# Substitutions in an antibody Fv against a clostridial SPOR domain-containing protein

Target, a SPOR domain-containing protein from Clostridia: MADNPSWKVIHMARSEKLAQSIMSALESEGFLVRLKQVYRTVSSEENYYEIMVPSAEATEAQQLLIEKNLLL

Starting antibody Fv: VH: QVQLVQSGAEVKKPGSSVKVSCKASGYTITDYWMHWVRQAPGQGLEWIGYILPKYDIIEYNQNFKDKATITADESTNTAYMELSSLRSEDTAFYFCARGARTLHYWGQGTTVTVSS VL: DIQLTQSPSSLSASVGDRVTMSCKSSQSLYDKYLKINDLAWYQQKPGKAPKLLIYWASKLESGVPSRFSGSGSGTDFTLTISSLQPEDIATYYCHQDLLQPTFGGGTKLEIK

In silico complex, binder last:
């Protein structure tokens, strides 16, 4: 059994639409991806999304986002 | 060299619409973020929205999401912004700009004037 | 959203003066994943598009004179012109794109 992967945040996305698009681009290349919504306040409109991948894949995943010009 | 050339000035009546073009040269618009920014006469800069055509990512400032429609035509390498239901308050300079977190290339601006 | 407050709103100085202007953000502009402060400075001359001067708080854009510099982090940022030139007459805007992009209200620079 492989150890549980540690997850690393590789990018902060300002919107759900952007987060979903980034996740889809990474998943199409075979990455495991998790999104975590981060709340600034309970009622804040300024919540954002952390894009997470397994730590072992983080550098390659971020390079893919750079190559695809997705790091907004 | 990267260049953004916008369509010419527009004079419109209230209630009509206008479509501003931003033709890119020196690169292919498909792969790069394009922003739209407005500036009312004598005023500061206000972000309208952006598009990344390759992934169909389109986001708007909340104040403009019922006003502006941003599109791109890859066959002509041209981005567009359409403003609907024009009001006098929509009178402004409108700019396209290329960049992700920073806007390195700007169009020359398009004046849209809305008057009776 | 993130508010940017620029001060002063206008300022007047002589050729050769060292000029500073401020941009204060309602929240930190540090992106801990990209390890940058997401703050840019633009120069806009009357009737022209804005021109990028400084990005990531302190990096000089290619082709911009070295008399321009940016400093600061987190919430407090400064644009400095080390020796003011006549062609620097413009309005200067700060800009963030950490969240929904916003611009400061501008600092109008005039020369005596």

The site on the target combines a strand (Val9 to Met12), the loop holding Arg14 and Ser15, a helix face (Lys17, Leu18, Ser21) and the C-terminal tail of the sequence shown (Lys68 to Leu72). Antibody residues are marked heavy or light and numbered sequentially along each chain.

Nothing here has been measured: every structure and outcome is a computed prediction. Each variant is compared with the template, the best design up to that point.

## 1. Heavy 31 and 55

Problem: Heavy Asp31 hydrogen-bonds through its backbone to target Asn69, and heavy Tyr55 rests on target Lys68 and Leu70. What do heavy p.Asp31Tyr and p.Tyr55Asn do together?

Solution: The pair is predicted to be harmful. Heavy Tyr31 keeps the backbone bond, but heavy Asn55 only grazes target Ser21 and Leu70. Losing the ring's packing is a plausible cause.

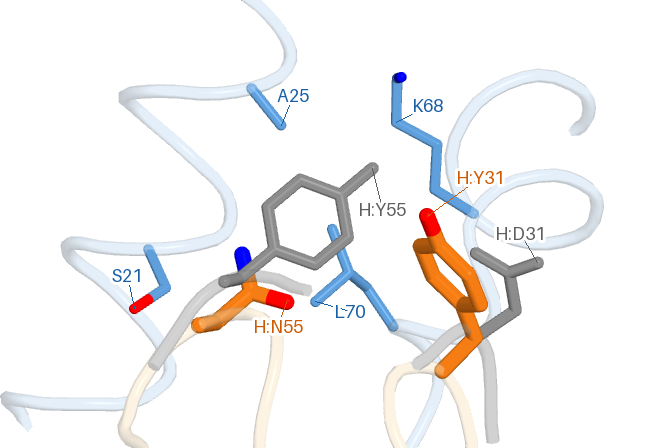
Heavy p.Tyr55Asn and p.Asp31Tyr with target Ser21, Ala25, Lys68 and Leu70, showing old side chains in gray, new ones in orange and target residues in blue. The close-ups each come from a single predicted structure, whose polar contacts are dashed; the discussion ignores those that don't recur across predictions.

## 2. Heavy 52

Problem: Heavy Leu52, in CDR-H2, just reaches target Asn69 and Leu70. How does heavy p.Leu52Asn fare?

Solution: This variant is a poorer predicted binder. The amide brushes only target Asn69, which suggests that even slight nonpolar contact with Leu70 is useful.

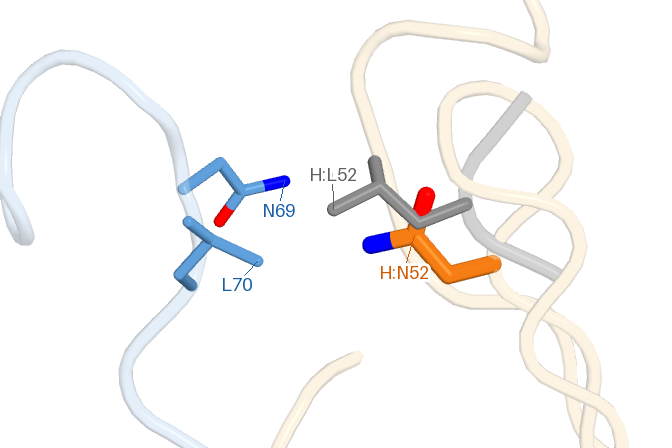
Heavy p.Leu52Asn with target Asn69 and Leu70.

## 3. Heavy 31 and light 99

Problem: Heavy Asp31 and light Leu99 make backbone hydrogen bonds to target Asn69 and Arg14, respectively. What follows from heavy p.Asp31Trp with light p.Leu99Lys?

Solution: Predicted binding is poorer, though both bonds survive. Light Lys99 gains a salt bridge to target Glu46 and packs against Tyr48, but sits near the positive Arg40. That repulsion, and lost light-chain hydrogen bonds to target Arg40 and Glu50, may outweigh the gains.

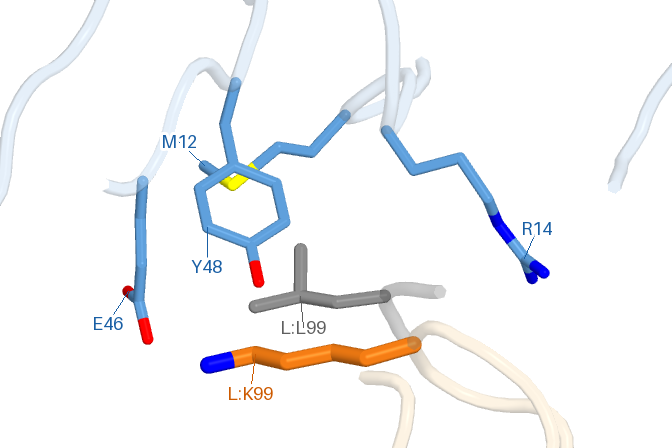
Light p.Leu99Lys with target Met12, Arg14, Glu46 and Tyr48.

## 4. Heavy 50 and 55

Problem: Heavy Tyr50 lies against target Leu72, and heavy Tyr55 against Lys68 and Leu70. What is the effect of heavy p.Tyr50Val with p.Tyr55Gly?

Solution: Together they are predicted to be harmful. Heavy Val50 hardly reaches target Leu72, and heavy Gly55 only skims target Lys17. A new salt bridge from heavy Lys65 to target Glu45 apparently cannot replace the aromatic cover over the tail.

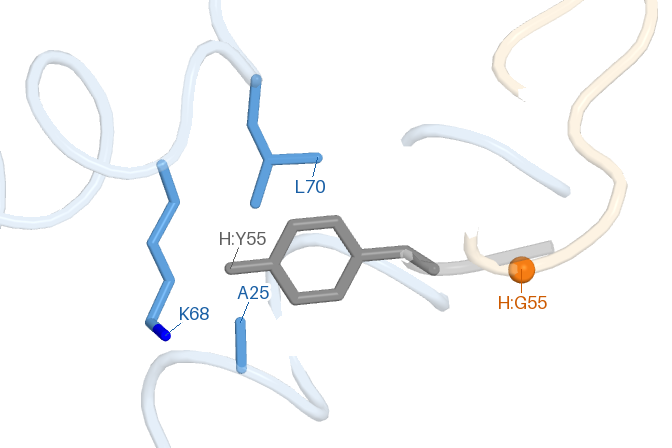
Heavy p.Tyr55Gly with target Ala25, Lys68 and Leu70.

## 5. Heavy 32 and 101

Problem: Heavy Tyr32 grazes target Asn69. Heavy Arg101, in CDR-H3, packs against target Leu72 and hydrogen-bonds to its backbone, while lying near the like-charged Arg14. What do heavy p.Tyr32Asn and p.Arg101Trp bring?

Solution: The variant is a far poorer predicted binder. It cannot be placed reliably on the target, so its contacts are unknown. A rigid indole may be unable to grip the tail as arginine does.

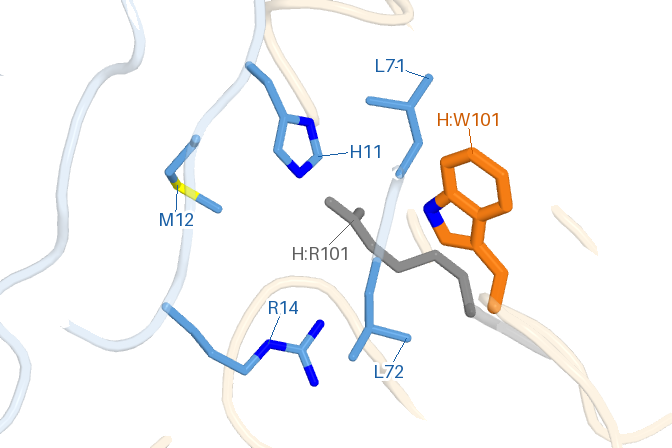
Heavy p.Arg101Trp, overlaid on the template's pose, with target His11, Met12, Arg14, Leu71 and Leu72.

## 6. Heavy 52 and 55

Problem: Heavy Leu52 brushes target Asn69 and Leu70, while heavy Tyr55 covers Lys68 and Leu70. How do heavy p.Leu52Val and p.Tyr55Gly perform?

Solution: The prediction is for poorer binding. Heavy Val52 skims target Leu18, and heavy Gly55 holds no lasting contact. Heavy Pro53 now meets target Leu70, but heavy Trp33, Tyr50 and Arg101 stop packing against target Leu72. Shrinking both side chains seems to loosen the hold on the tail.

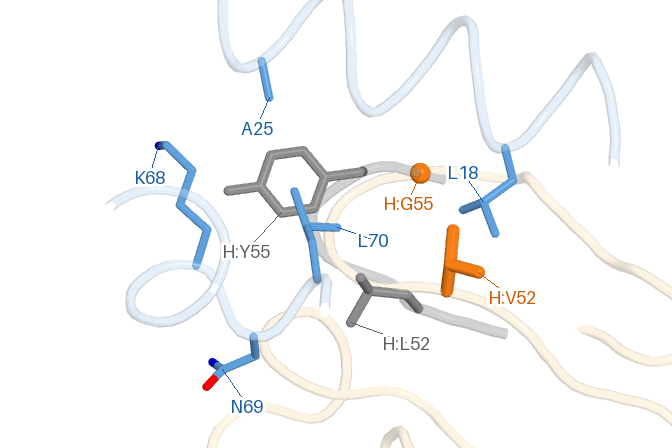
Heavy p.Tyr55Gly and p.Leu52Val with target Leu18, Ala25, Lys68, Asn69 and Leu70.

## 7. Heavy 52

Problem: Heavy Leu52 sits at the edge of contact with target Asn69 and Leu70. What does heavy p.Leu52Phe do?

Solution: It is predicted to be helpful, and this variant becomes the template. The ring packs against both residues, and heavy Tyr32 also settles onto target Asn69. Phenylalanine probably fills space that leucine, valine and asparagine leave open.

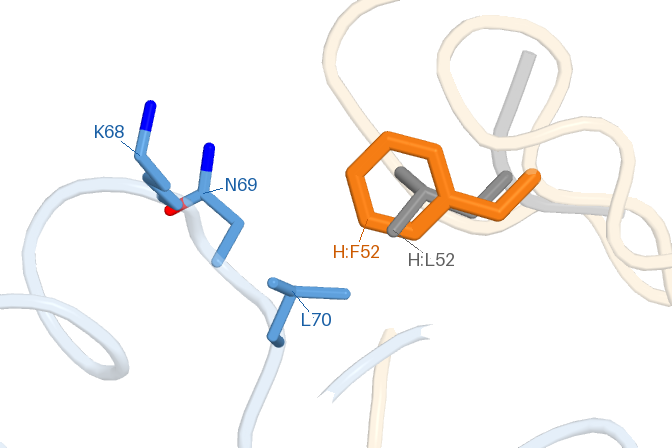
Heavy p.Leu52Phe with target Lys68, Asn69 and Leu70.

## 8. Heavy 55 and 59

Problem: Heavy Tyr55 rests on target Leu70, and heavy Glu59 hydrogen-bonds to target Ser15. What comes of heavy p.Tyr55His with p.Glu59Thr?

Solution: The combination is predicted to be very harmful. The antibody docks differently, with heavy His55 against target Met12 and bonded to Glu50, and heavy Thr59 against target Leu72. Either original residue may help anchor the usual pose.

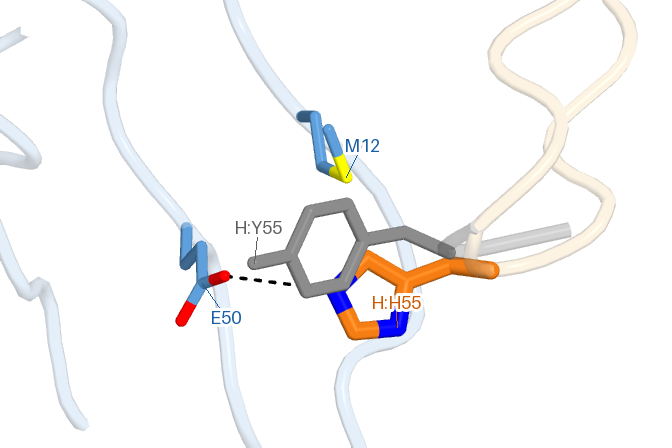
Heavy p.Tyr55His, with the template overlaid on the variant's pose, beside target Met12 and Glu50.

## 9. Heavy 100 and light 98

Problem: Heavy Ala100 scarcely meets target Leu71 and Leu72, and light Leu98 packs against target Met12. How do heavy p.Ala100Asn and light p.Leu98Phe fare?

Solution: They give a better predicted binder, and both enter the template. Heavy Asn100 hydrogen-bonds to the backbone of target Leu70 and Leu71 and packs against Leu72, while light Phe98 only brushes target Met12 and Arg14. An amide suits exposed backbone and may explain the gain, but neither substitution is tested alone.

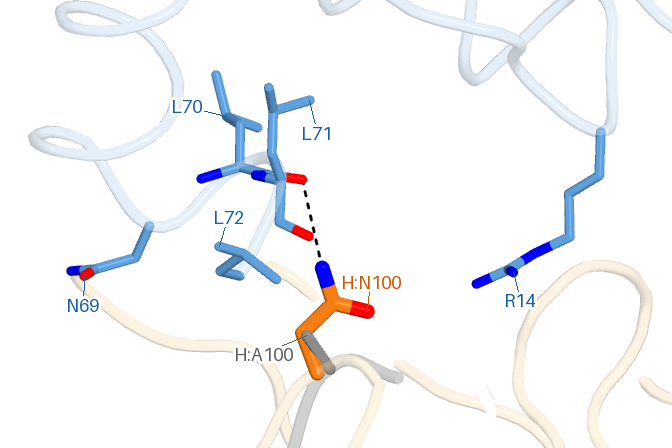
Heavy p.Ala100Asn with target Arg14 and Asn69 to Leu72.

## 10. Heavy 31 and light 34

Problem: Heavy Asp31 has its backbone bond to target Asn69, and light Leu34, in CDR-L1, lies on target Leu71 and Leu72. What about heavy p.Asp31Tyr with light p.Leu34Ser?

Solution: Predicted binding is much poorer. Heavy Tyr31 retains the bond, but light Ser34 makes no stable contact, and heavy Asn100 loses its bond to target Leu70. Serine is probably too short to cover the terminal leucines, although the tyrosine may share the blame.

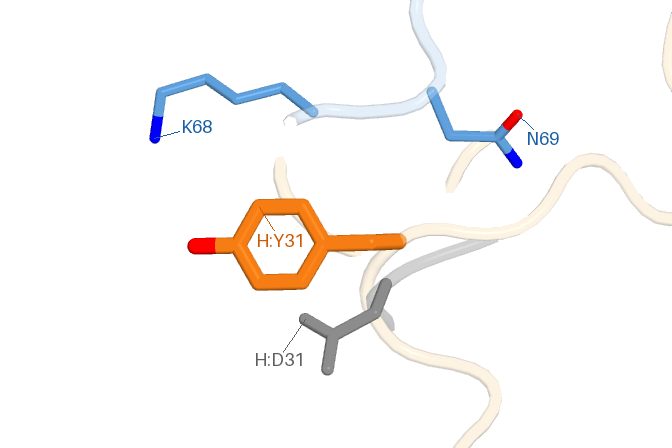
Heavy p.Asp31Tyr with target Lys68 and Asn69.

## 11. Light 34 and 97

Problem: Light Leu34 packs against target Leu71 and Leu72. Light Asp97, in CDR-L3, holds target Arg14 by a salt bridge and a backbone hydrogen bond. What do light p.Leu34Ile and p.Asp97Asn change?

Solution: This pairing is predicted to be harmful. Light Ile34 leaves the leucines and merely grazes target Gln62. Light Asn97 keeps the backbone bond and trades the salt bridge for a hydrogen bond. Isoleucine, which branches closer to the backbone, may be the wrong shape to reach the tail.

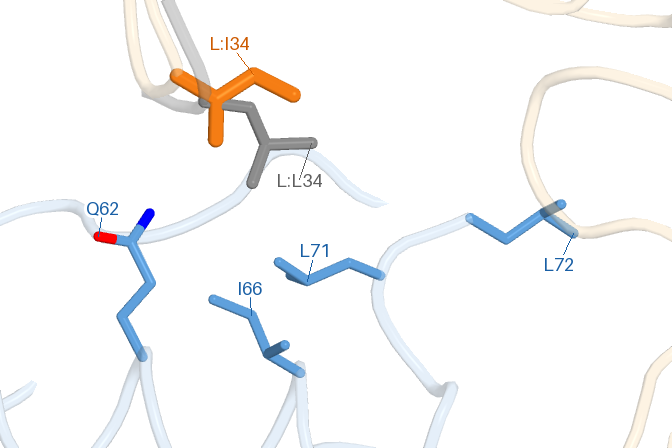
Light p.Leu34Ile with target Gln62, Ile66, Leu71 and Leu72.

## 12. Heavy 32 and light 97

Problem: Heavy Tyr32 leans on target Asn69, and light Asp97 forms a salt bridge and a backbone bond with target Arg14. What results from heavy p.Tyr32Asp with light p.Asp97Asn?

Solution: A better predicted binder results, and the template takes both substitutions. Heavy Asp32 hydrogen-bonds to target Asn69, light Asn97 hydrogen-bonds to target Arg14, and heavy Trp33 and Tyr50 return to target Leu72. The salt bridge therefore seems dispensable, pointing to the isoleucine as the likelier cost in variant 11.

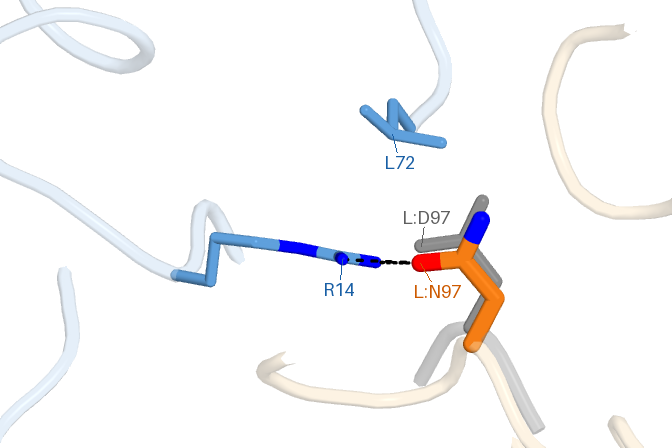
Light p.Asp97Asn with target Arg14 and Leu72.

## 13. Heavy 59

Problem: Heavy Glu59 hydrogen-bonds to target Ser15. How does heavy p.Glu59Arg affect the complex?

Solution: On its own it is predicted to be very harmful, and no dependable pose emerges. Arginine cannot accept a hydrogen bond as a carboxylate does, and would probably bring positive charge near target Arg14 and Lys17.

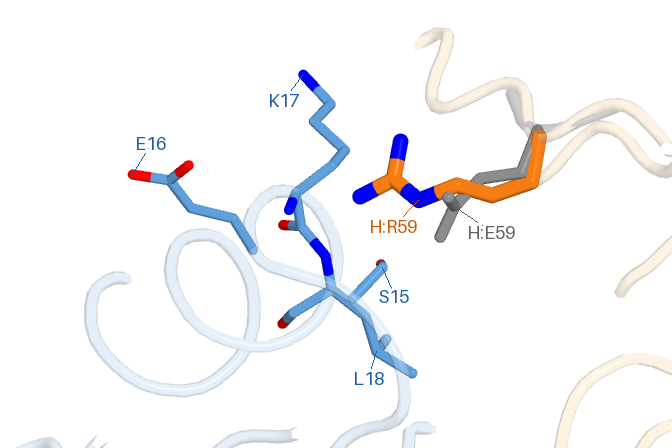
Heavy p.Glu59Arg, overlaid on the template's pose, with target Ser15 to Leu18.

## 14. Heavy 33 and 101

Problem: Heavy Trp33 packs against target Leu18 and Leu72 and bonds to the Asn69 backbone. Heavy Arg101, near target Arg14, packs against Leu72 and bonds to the Leu71 backbone. What do heavy p.Trp33Asn and p.Arg101Trp do?

Solution: The variant is a much poorer predicted binder, with no trustworthy placement. Both original residues combine packing with backbone recognition, so replacing them together probably releases the tail.

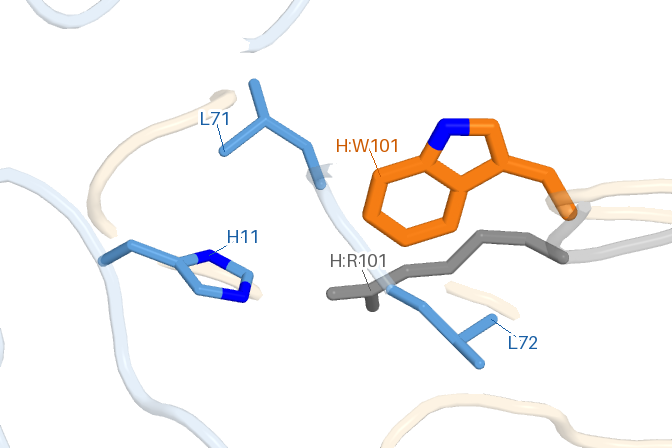
Heavy p.Arg101Trp, overlaid on the template's pose, with target His11, Leu71 and Leu72.

## 15. Heavy 57 and light 34

Problem: Heavy Ile57 lies on target Lys17 and Ser21, and light Leu34 on target Leu71. How do heavy p.Ile57Leu and light p.Leu34Arg compare?

Solution: They are predicted to be harmless but bring no clear gain, so the template stands. Heavy Leu57 keeps the helix contacts and adds target Leu18. Light Arg34 still packs against target Leu71, presumably through its long aliphatic stem.

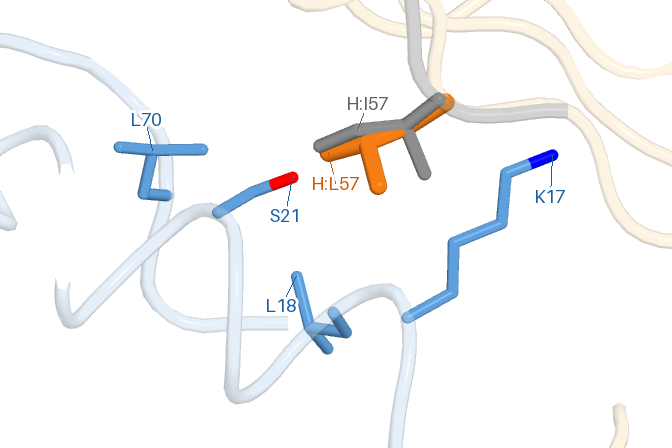
Heavy p.Ile57Leu with target Lys17, Leu18, Ser21 and Leu70.

## 16. Light 34

Problem: Light Leu34 rests against target Leu71. What is the effect of light p.Leu34Glu?

Solution: Binding is predicted to be far poorer. The antibody shifts to another pose, where the glutamate packs and forms a salt bridge with the target's own Arg34. A carboxylate likely suits the nonpolar tail badly.

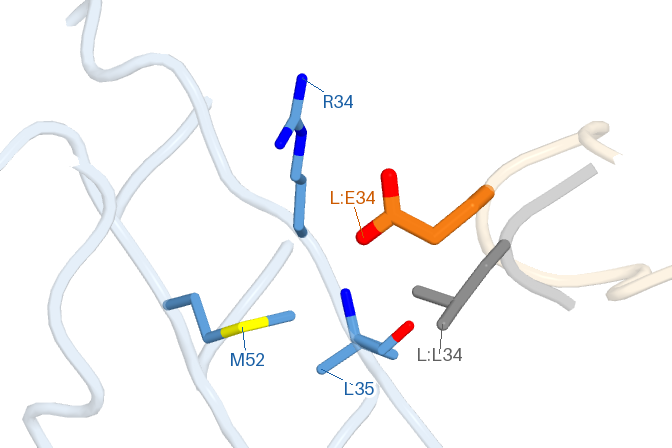
Light p.Leu34Glu, with the template overlaid on the variant's pose, beside target Arg34, Leu35 and Met52.

## 17. Heavy 32

Problem: Heavy Asp32 hydrogen-bonds to target Asn69. What does heavy p.Asp32Ser do?

Solution: The substitution is predicted to be harmful. Serine hardly reaches target Asn69, and heavy Trp33 and Tyr50 slip off target Leu72. The longer aspartate seems to help hold the tail in position.

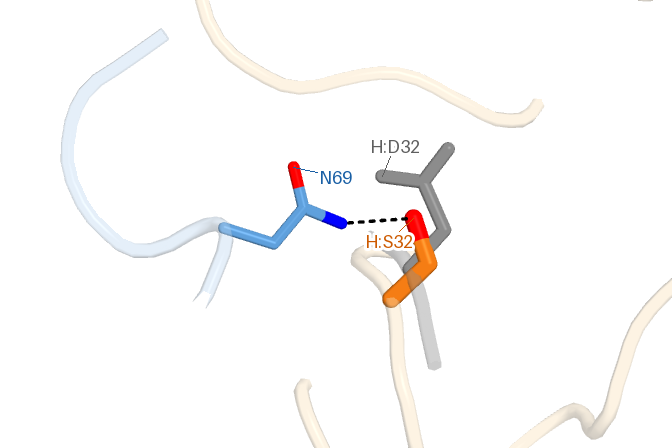
Heavy p.Asp32Ser with target Asn69.

## The resulting design

Variant 12 is the best overall: a far better predicted binder than the start, with a confidently modelled interface. It carries heavy p.Tyr32Asp, p.Leu52Phe and p.Ala100Asn, plus light p.Asp97Asn and p.Leu98Phe.

Final sequence: VH: QVQLVQSGAEVKKPGSSVKVSCKASGYTITDDWMHWVRQAPGQGLEWIGYIFPKYDIIEYNQNFKDKATITADESTNTAYMELSSLRSEDTAFYFCARGNRTLHYWGQGTTVTVSS VL: DIQLTQSPSSLSASVGDRVTMSCKSSQSLYDKYLKINDLAWYQQKPGKAPKLLIYWASKLESGVPSRFSGSGSGTDFTLTISSLQPEDIATYYCHQNFLQPTFGGGTKLEIK

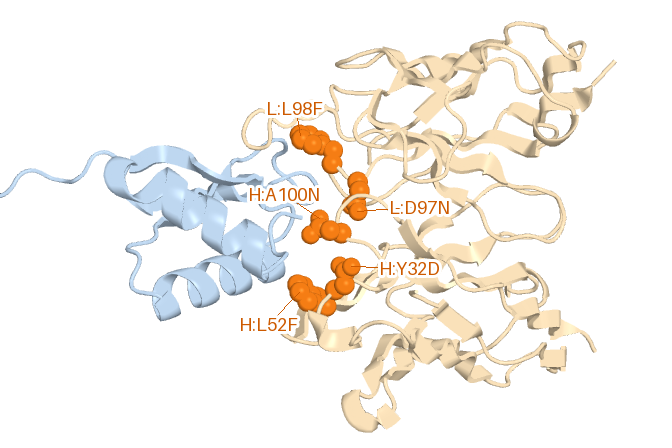
The final complex, with the target in pale blue, the antibody in pale orange and side chains that differ from the start as orange spheres.

## What this target wants from a binder

Above all, the predictions favor enclosing the target's tail. Aromatic rings at heavy 33, 50, 52 and 55 cover Lys68, Asn69, Leu70 and Leu72, while light 34 needs a side chain that reaches Leu71, such as leucine or arginine. Heavy Asp32, Asn100 and Arg101 supply hydrogen bonds to Asn69 and the tail's backbone. Among these positions, single substitutions directly support heavy Phe52, heavy Asp32 and light Leu34; the rest are inferred from paired changes.

Beyond the tail, the favored design keeps heavy Glu59 on target Ser15, an aliphatic residue at heavy 57 against the helix, and light Tyr33 and Phe98 on the strand. Light 97 to 99 hydrogen-bond to target Arg14, where a neutral amide at light 97 suffices.

The predictions disfavor shrinking the tail-facing rings at heavy 33, 50, 52 and 55, arginine at heavy 59, and glutamate, serine or isoleucine at light 34. Tryptophan at heavy 101 and bulky rings at heavy 31 appear only in poorer predicted binders, though never alone. New salt bridges do not rescue variants that give up existing packing.